# Editing a minibinder against a Rieske protein

The target was the Rieske (2Fe-2S) protein from Psychroserpens: MRFVIPKIQHLKKTLLMLPIFFLTNCGSDDNINNCNFLFNVGVNATLNLNLPEYSQLLFTSNSVYVPNQGNAGIYVTNVGNDNYRAWDAADPNHAPSSCSLLQIDGANVTCGCADQNEYSLFTGQSLGDQLQCGLKEYRVTLSGANLVISN

The starting binder, our first baseline, was: QPEYGFYAQIIAAGGAAGRELLEEQYQKVIRQLERQIYEVLRRIDESGSEEDEEELEQLMRQWLEFKKALEALQAMSPEEWEEFVEKLRRRQ

Folding the sequences together gives this model.
Amino acid sequence: MRFVIPKIQHLKKTLLMLPIFFLTNCGSDDNINNCNFLFNVGVNATLNLNLPEYSQLLFTSNSVYVPNQGNAGIYVTNVGNDNYRAWDAADPNHAPSSCSLLQIDGANVTCGCADQNEYSLFTGQSLGDQLQCGLKEYRVTLSGANLVISN
Amino acid sequence: QPEYGFYAQIIAAGGAAGRELLEEQYQKVIRQLERQIYEVLRRIDESGSEEDEEELEQLMRQWLEFKKALEALQAMSPEEWEEFVEKLRRRQ
Repeated sequence: MRFVIPKIQHLKKTLLMLPIFFLTNCGSDDNINNCNFLFNVGVNATLNLNLPEYSQLLFTSNSVYVPNQGNAGIYVTNVGNDNYRAWDAADPNHAPSSCSLLQIDGANVTCGCADQNEYSLFTGQSLGDQLQCGLKEYRVTLSGANLVISN
Repeated sequence: QPEYGFYAQIIAAGGAAGRELLEEQYQKVIRQLERQIYEVLRRIDESGSEEDEEELEQLMRQWLEFKKALEALQAMSPEEWEEFVEKLRRRQ
């Protein structure tokens, strides 16, 4: 009667054999819809690209930080061809805390927590090891010289 | 819908009121995760799919993270709390 084996013990052994599933490292492997670390907070910002504080967004790979939005502010990045992406500045793989603020370095951000999770501002995907969650993304619409960021 | 800038709300409330806001959010998320965990455990008892077991592991990892964050927050002195808020203010 081997059908009464404790699920937990077999699950641990099965999970150790599941590294093969990490070979499919599309964004769907992180499954942003199952990510419950960050708070559901409103975003509504308008950036006028003609203003000096936002003019660096006219160039590909440049970013600006917009405070007072989402969990920990947002990063807005020019990803080329008049396309912009907007990300929460809180590490999506941690409960919001003082260490989980993402610090920008070029086109990447790094968590201040001990694991130092790192992400691309172009893709929102973790760099290095695959993590459960990618960056929390907000909607961006360009209308004339105005970027409108919302959720 | 929640107001904009959660950490901005923490800064604006200040002192004990800001700390209470964060504590309440941690507790709310913990309760939501506990409900989801109980639902997944019921599904596992019924059918035991690999997807449900993966979901349980993810939920328990998230639950543990929030439990640790809540415990750390509750252990902060008033001075440590004010330093936390000042760090947020400098980032904003």

Every structure and outcome here is a model's prediction, and none has been tested experimentally.

## Along the target's N36–F39 and H94–S98 loops

We began with G5V and E65A. Binder G5 grazed target V41, G42 and N68–G70, while E65 lay against target F37, H94 and A95, hydrogen-bonding to the latter two. The predicted effect on binding was strongly unfavorable, and no reliable complex emerged. Valine may have crowded the glycine's spot, or alanine may have surrendered an important polar anchor.

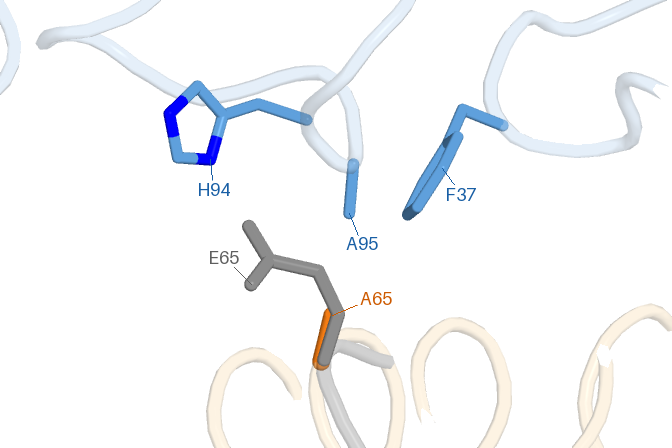
E65A, laid onto the earlier pose near target F37, H94 and A95, with the old side chain gray, the new one orange and the target blue. These views use one predicted model apiece and draw its polar contacts as dashes; only those that persist from model to model count as bonds in the text.

Next came L33Y and F84T. Binder L33 rested on target N36, and F84 covered target S97 and S98. This variant underperformed the baseline in the model. Tyrosine gained a hydrogen bond to the N36 backbone, but binder Q62 lost one to that residue, and threonine only brushed S98. The lost aromatic cover may have outweighed any gain.

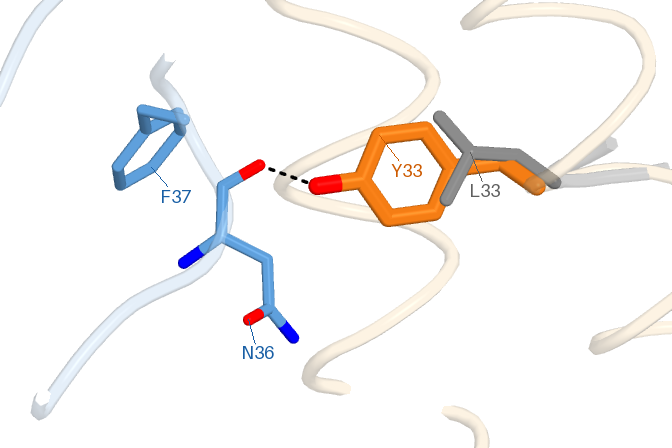
L33Y beside target N36 and F37.

Then we tried Y26S and L59N. Binder Y26 leaned on target F39 and hydrogen-bonded to the target's P96 backbone; L59 skimmed target N36. For predicted binding, the pair was harmful. Serine scarcely reached F39, asparagine grazed target N34, and the binder shifted. Serine was probably too short to bridge the two loops.

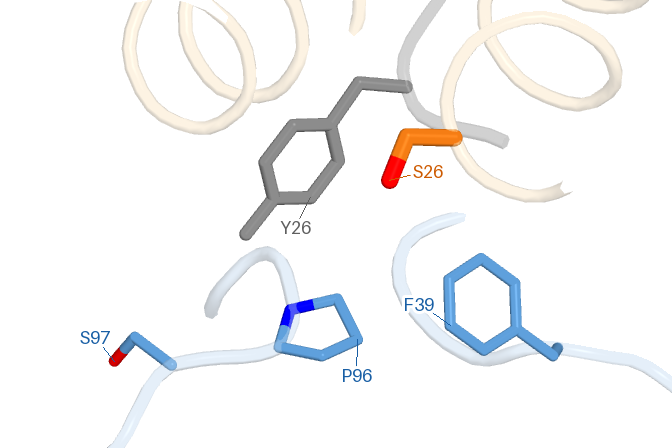
Y26S near target F39, P96 and S97.

R61N and F66L both lay in helix 3, where R61 hydrogen-bonded to target Q132 and F66 covered target F37, A95 and P96. When assessed, the variant fell far below the baseline in predicted binding. Asparagine made no lasting contact, and leucine lost P96, suggesting that it underfilled this hydrophobic patch.

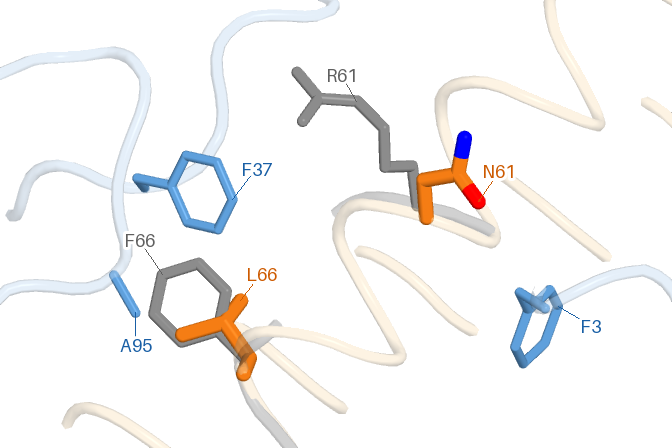
F66L and R61N with target F3, F37 and A95.

Y7S and Y26A replaced two tyrosines. Binder Y7 nestled against target A72, P96 and L101, hydrogen-bonding to the backbones of N71 and S97; Y26 bridged target F39 and P96. The computed effect was severely unfavorable, with no dependable pose. Removing both rings probably stripped away too much buried surface.

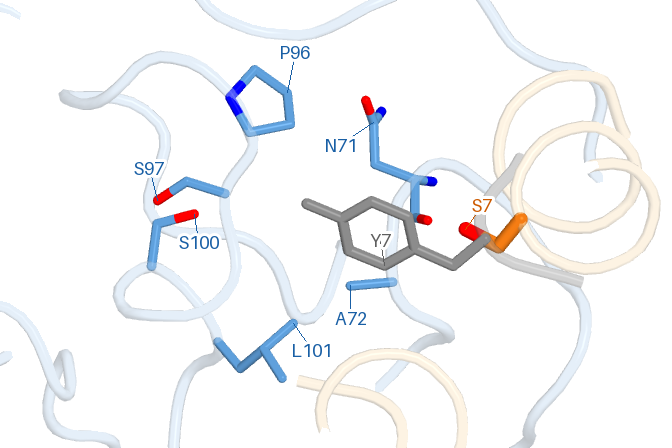
Y7S, laid onto the earlier pose among target N71, A72, P96, S97 and L101.

## Around the rim and target P96

We turned to L33V and R61A, at the binder's contacts with target N36 and Q132, respectively. This binder was predicted to outbind the baseline, and it became the new one. Valine no longer held steady contact, while alanine met target F22 in a shifted pose. Shorter side chains may have let the binder settle more comfortably, though neither edit was tested alone.

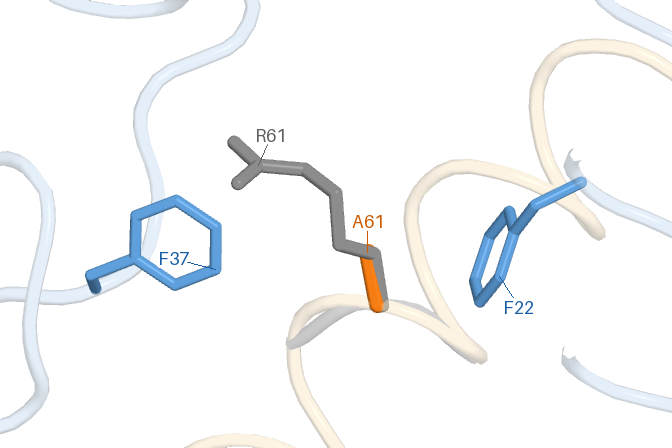
R61A beside target F22 and F37.

On that background came E3D and Y26F. Binder E3 shared a backbone hydrogen bond with target G42, and Y26 still spanned target F39 and P96. For modelled binding, the pair was very harmful, so we kept the baseline. Aspartate lost the G42 bond. Phenylalanine preserved the packing but could not hydrogen-bond to P96, hinting that the hydroxyl mattered, although E3D could share the blame.

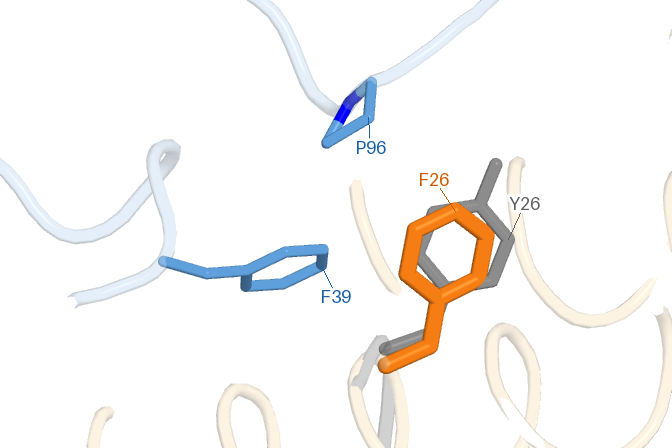
Y26F against target F39 and P96.

In the variant with E34D and A69T, the original binder residues did little: E34 had no stable target contact, and A69 grazed target A95. Once assessed, it trailed the baseline in predicted binding. Aspartate stayed out of contact, while threonine pressed against A95. The contacts did not explain the decline, though both replacements generally suit helices less well.

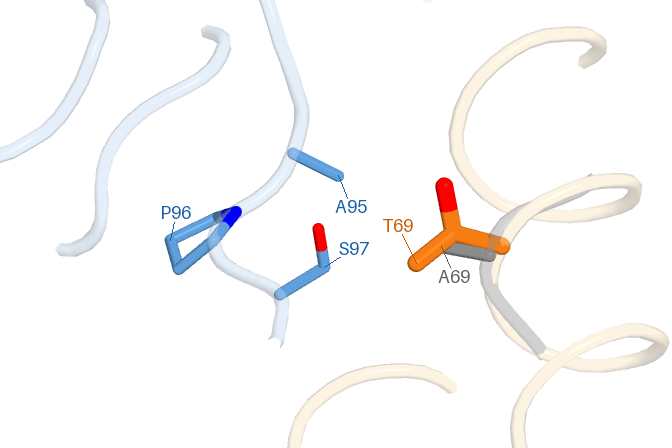
A69T near target A95, P96 and S97.

L88F and Q92A changed the binder's C-terminal end, where L88 sat on target L101 and Q92 hydrogen-bonded to target N68. The predicted effect was unfavorable. Phenylalanine kept L101, alanine met target P67 instead of N68, and the pose moved. The larger ring may have nudged the binder without finding new partners.

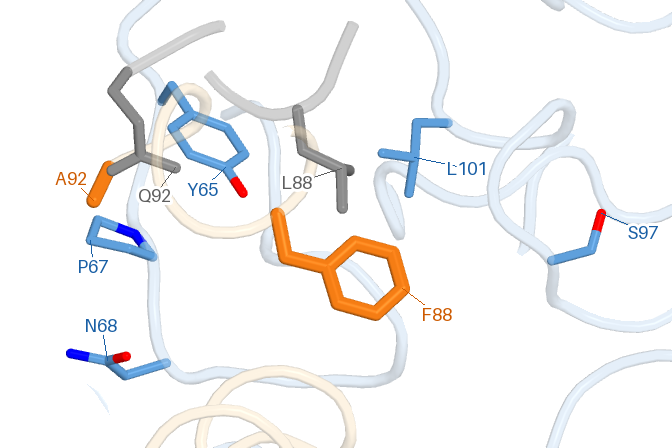
L88F and Q92A near target P67, N68 and L101.

## Around target F39

Next were F6M and E57R. Binder F6 lay on target F39 and V41 and shared a backbone hydrogen bond with G70; E57 brushed target F22. This variant roughly matched the baseline in the model and was not adopted. Methionine lost V41 but kept F39 and the backbone bond, and arginine found no steady partner. A flexible hydrophobic chain apparently could substitute for this ring.

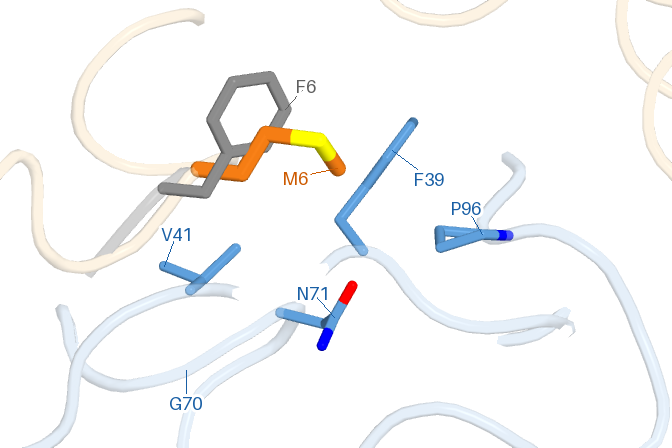
F6M beside target F39, V41 and G70.

We then examined F66W and R91I. Binder F66 filled the space among target F37, F39, A95 and P96, while R91 lay along target Y65 and L101 and hydrogen-bonded to the L102 backbone. For predicted binding, these edits were highly damaging, leaving no credible pose. Tryptophan may have overfilled its site, and isoleucine may have lacked arginine's reach.

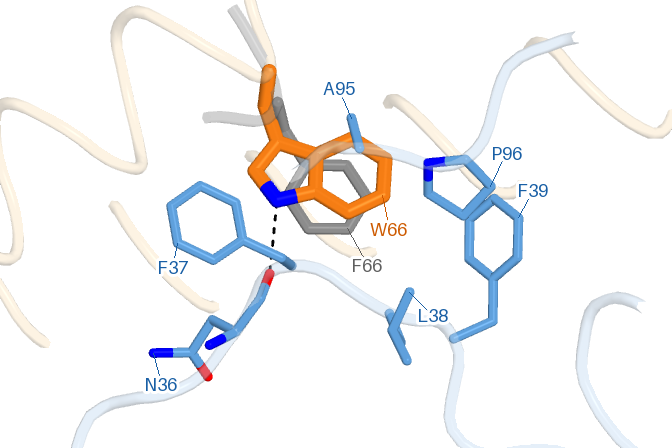
F66W among target F37, F39, A95 and P96.

Q25L and V29I altered neighbors on helix 2 that both touched target F39. On assessment, the binder was expected to perform worse than the baseline. Both replacements still met F39, but the pose shifted and binder L22 lost it. Added hydrophobic bulk may simply have displaced an existing contact.

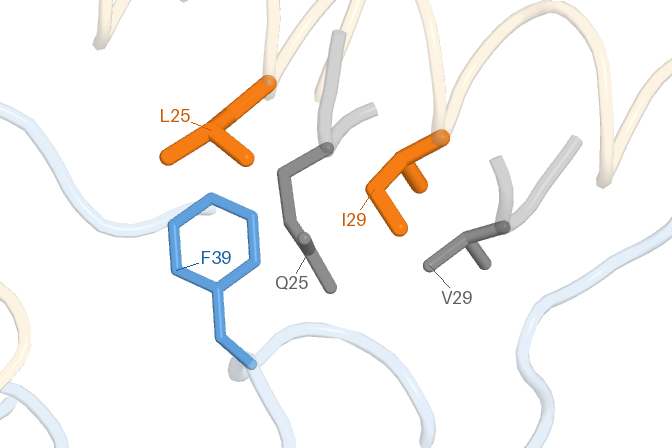
Q25L and V29I against target F39.

Y26Q and E57D revisited the binder's bridge between target F39 and P96 and its faint contact with target F22. The computed effect was strongly unfavorable. Glutamine only skimmed F39 and P96, and aspartate had no lasting contact. Every substitution at binder position 26 had accompanied a decline, always alongside another edit, suggesting that both ring and hydroxyl counted.

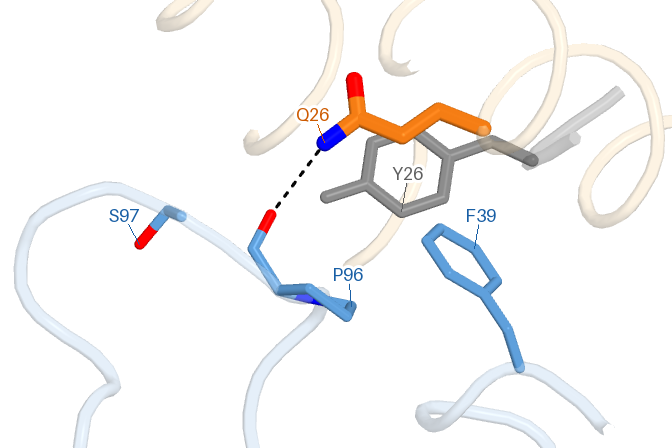
Y26Q near target F39, P96 and S97.

## Around target L101

We moved to F6L and R91V. Binder F6 touched target F39, V41 and G70, and R91 reached target Y65, L101 and L102. This variant was predicted to underperform the baseline by a wide margin. Leucine exchanged V41 for N71, while valine retained only L101. Since methionine had seemed tolerable at position 6, suspicion fell more on the short, branched residue at 91.

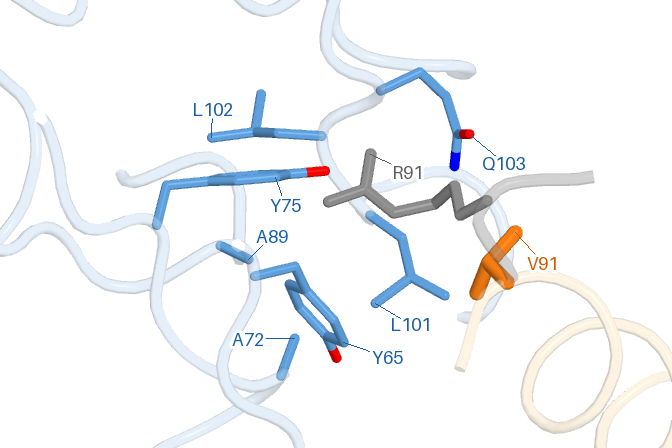
R91V near target Y65, L101 and L102.

Then came Y7F and Q32E. Binder Y7 lay against target N71, A72 and L101 and hydrogen-bonded to the S97 backbone; Q32 had no stable target contact. For predicted binding, the pair was beneficial, and both edits entered the baseline. Phenylalanine gave up the S97 bond but packed against target A72, P96, S97 and L101, and its backbone bonded to N71. Glutamate stayed out of contact. This pocket seemed to value the ring over the hydroxyl, though Q32E may have contributed indirectly.

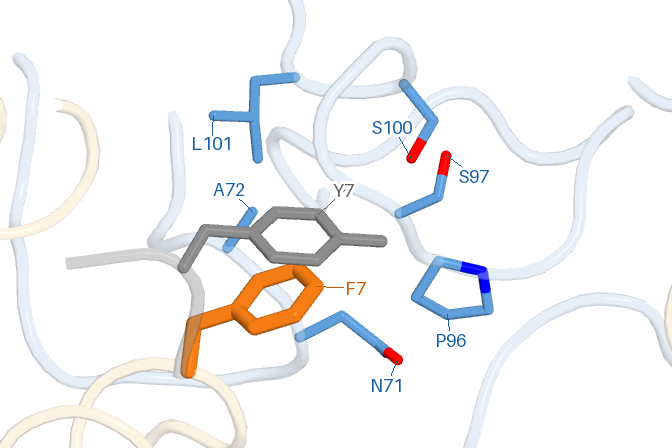
Y7F among target N71, A72, P96, S97 and L101.

From there we tried V29N and R91F. Binder V29 touched target F39, and R91 still lay across target Y65, L101 and L102. The assessment predicted stronger binding than the baseline, so both were carried forward. Asparagine kept F39. Phenylalanine lost the L102 hydrogen bond but spread over target Y65, A72, A89, L101, L102 and Q103. A broad ring plausibly filled a hollow that valine and isoleucine could not, although its effect was never separated from V29N.

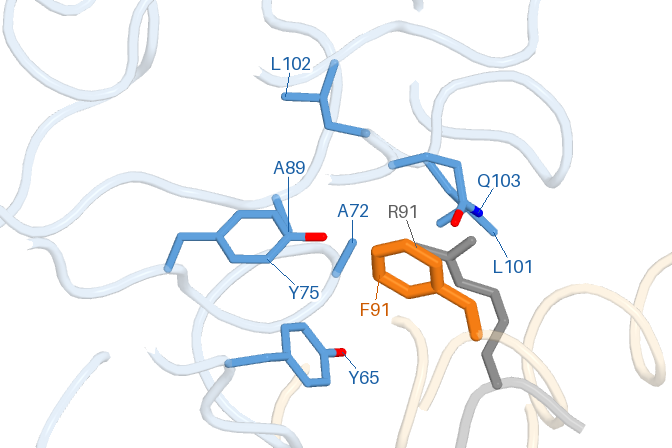
R91F among target Y65, A72, A89, L101, L102 and Q103.

## What this target wants

The best design combined Y7F, V29N, Q32E, L33V, R61A and R91F. It was predicted to bind far better than the start, with a confidently modelled interface.

Its sequence was: QPEYGFFAQIIAAGGAAGRELLEEQYQKNIREVERQIYEVLRRIDESGSEEDEEELEQLMAQWLEFKKALEALQAMSPEEWEEFVEKLRRFQ

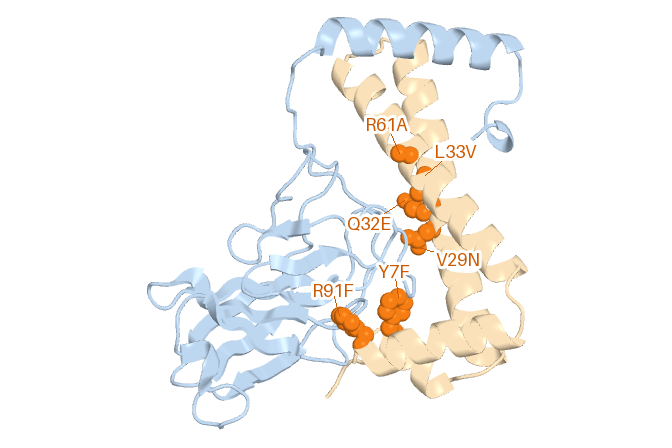
The final complex, with the target pale blue, the binder pale orange and the changed side chains as orange spheres.

The predictions favored aromatic side chains fitted to the target's hydrophobic patches: binder F7 and F91 around target A72 and L101, binder F66 against target F37, F39, A95 and P96, and binder F84 over target S97 and S98. Binder position 6 took phenylalanine or methionine against target F39.

They also favored keeping binder Y26, bonded to the target's P96 backbone, and binder E65, bonded to target H94 and A95, with G5 retained beside the target's N68–G70 loop. At the rim, small residues at binder positions 33 and 61 did well.

Because edits came in pairs, each preference remains an inference. The models argued against shrinking the central rings, swapping binder F66 for leucine or tryptophan, putting short branched residues at binder position 91, and adding bulk on helix 2 beside target F39.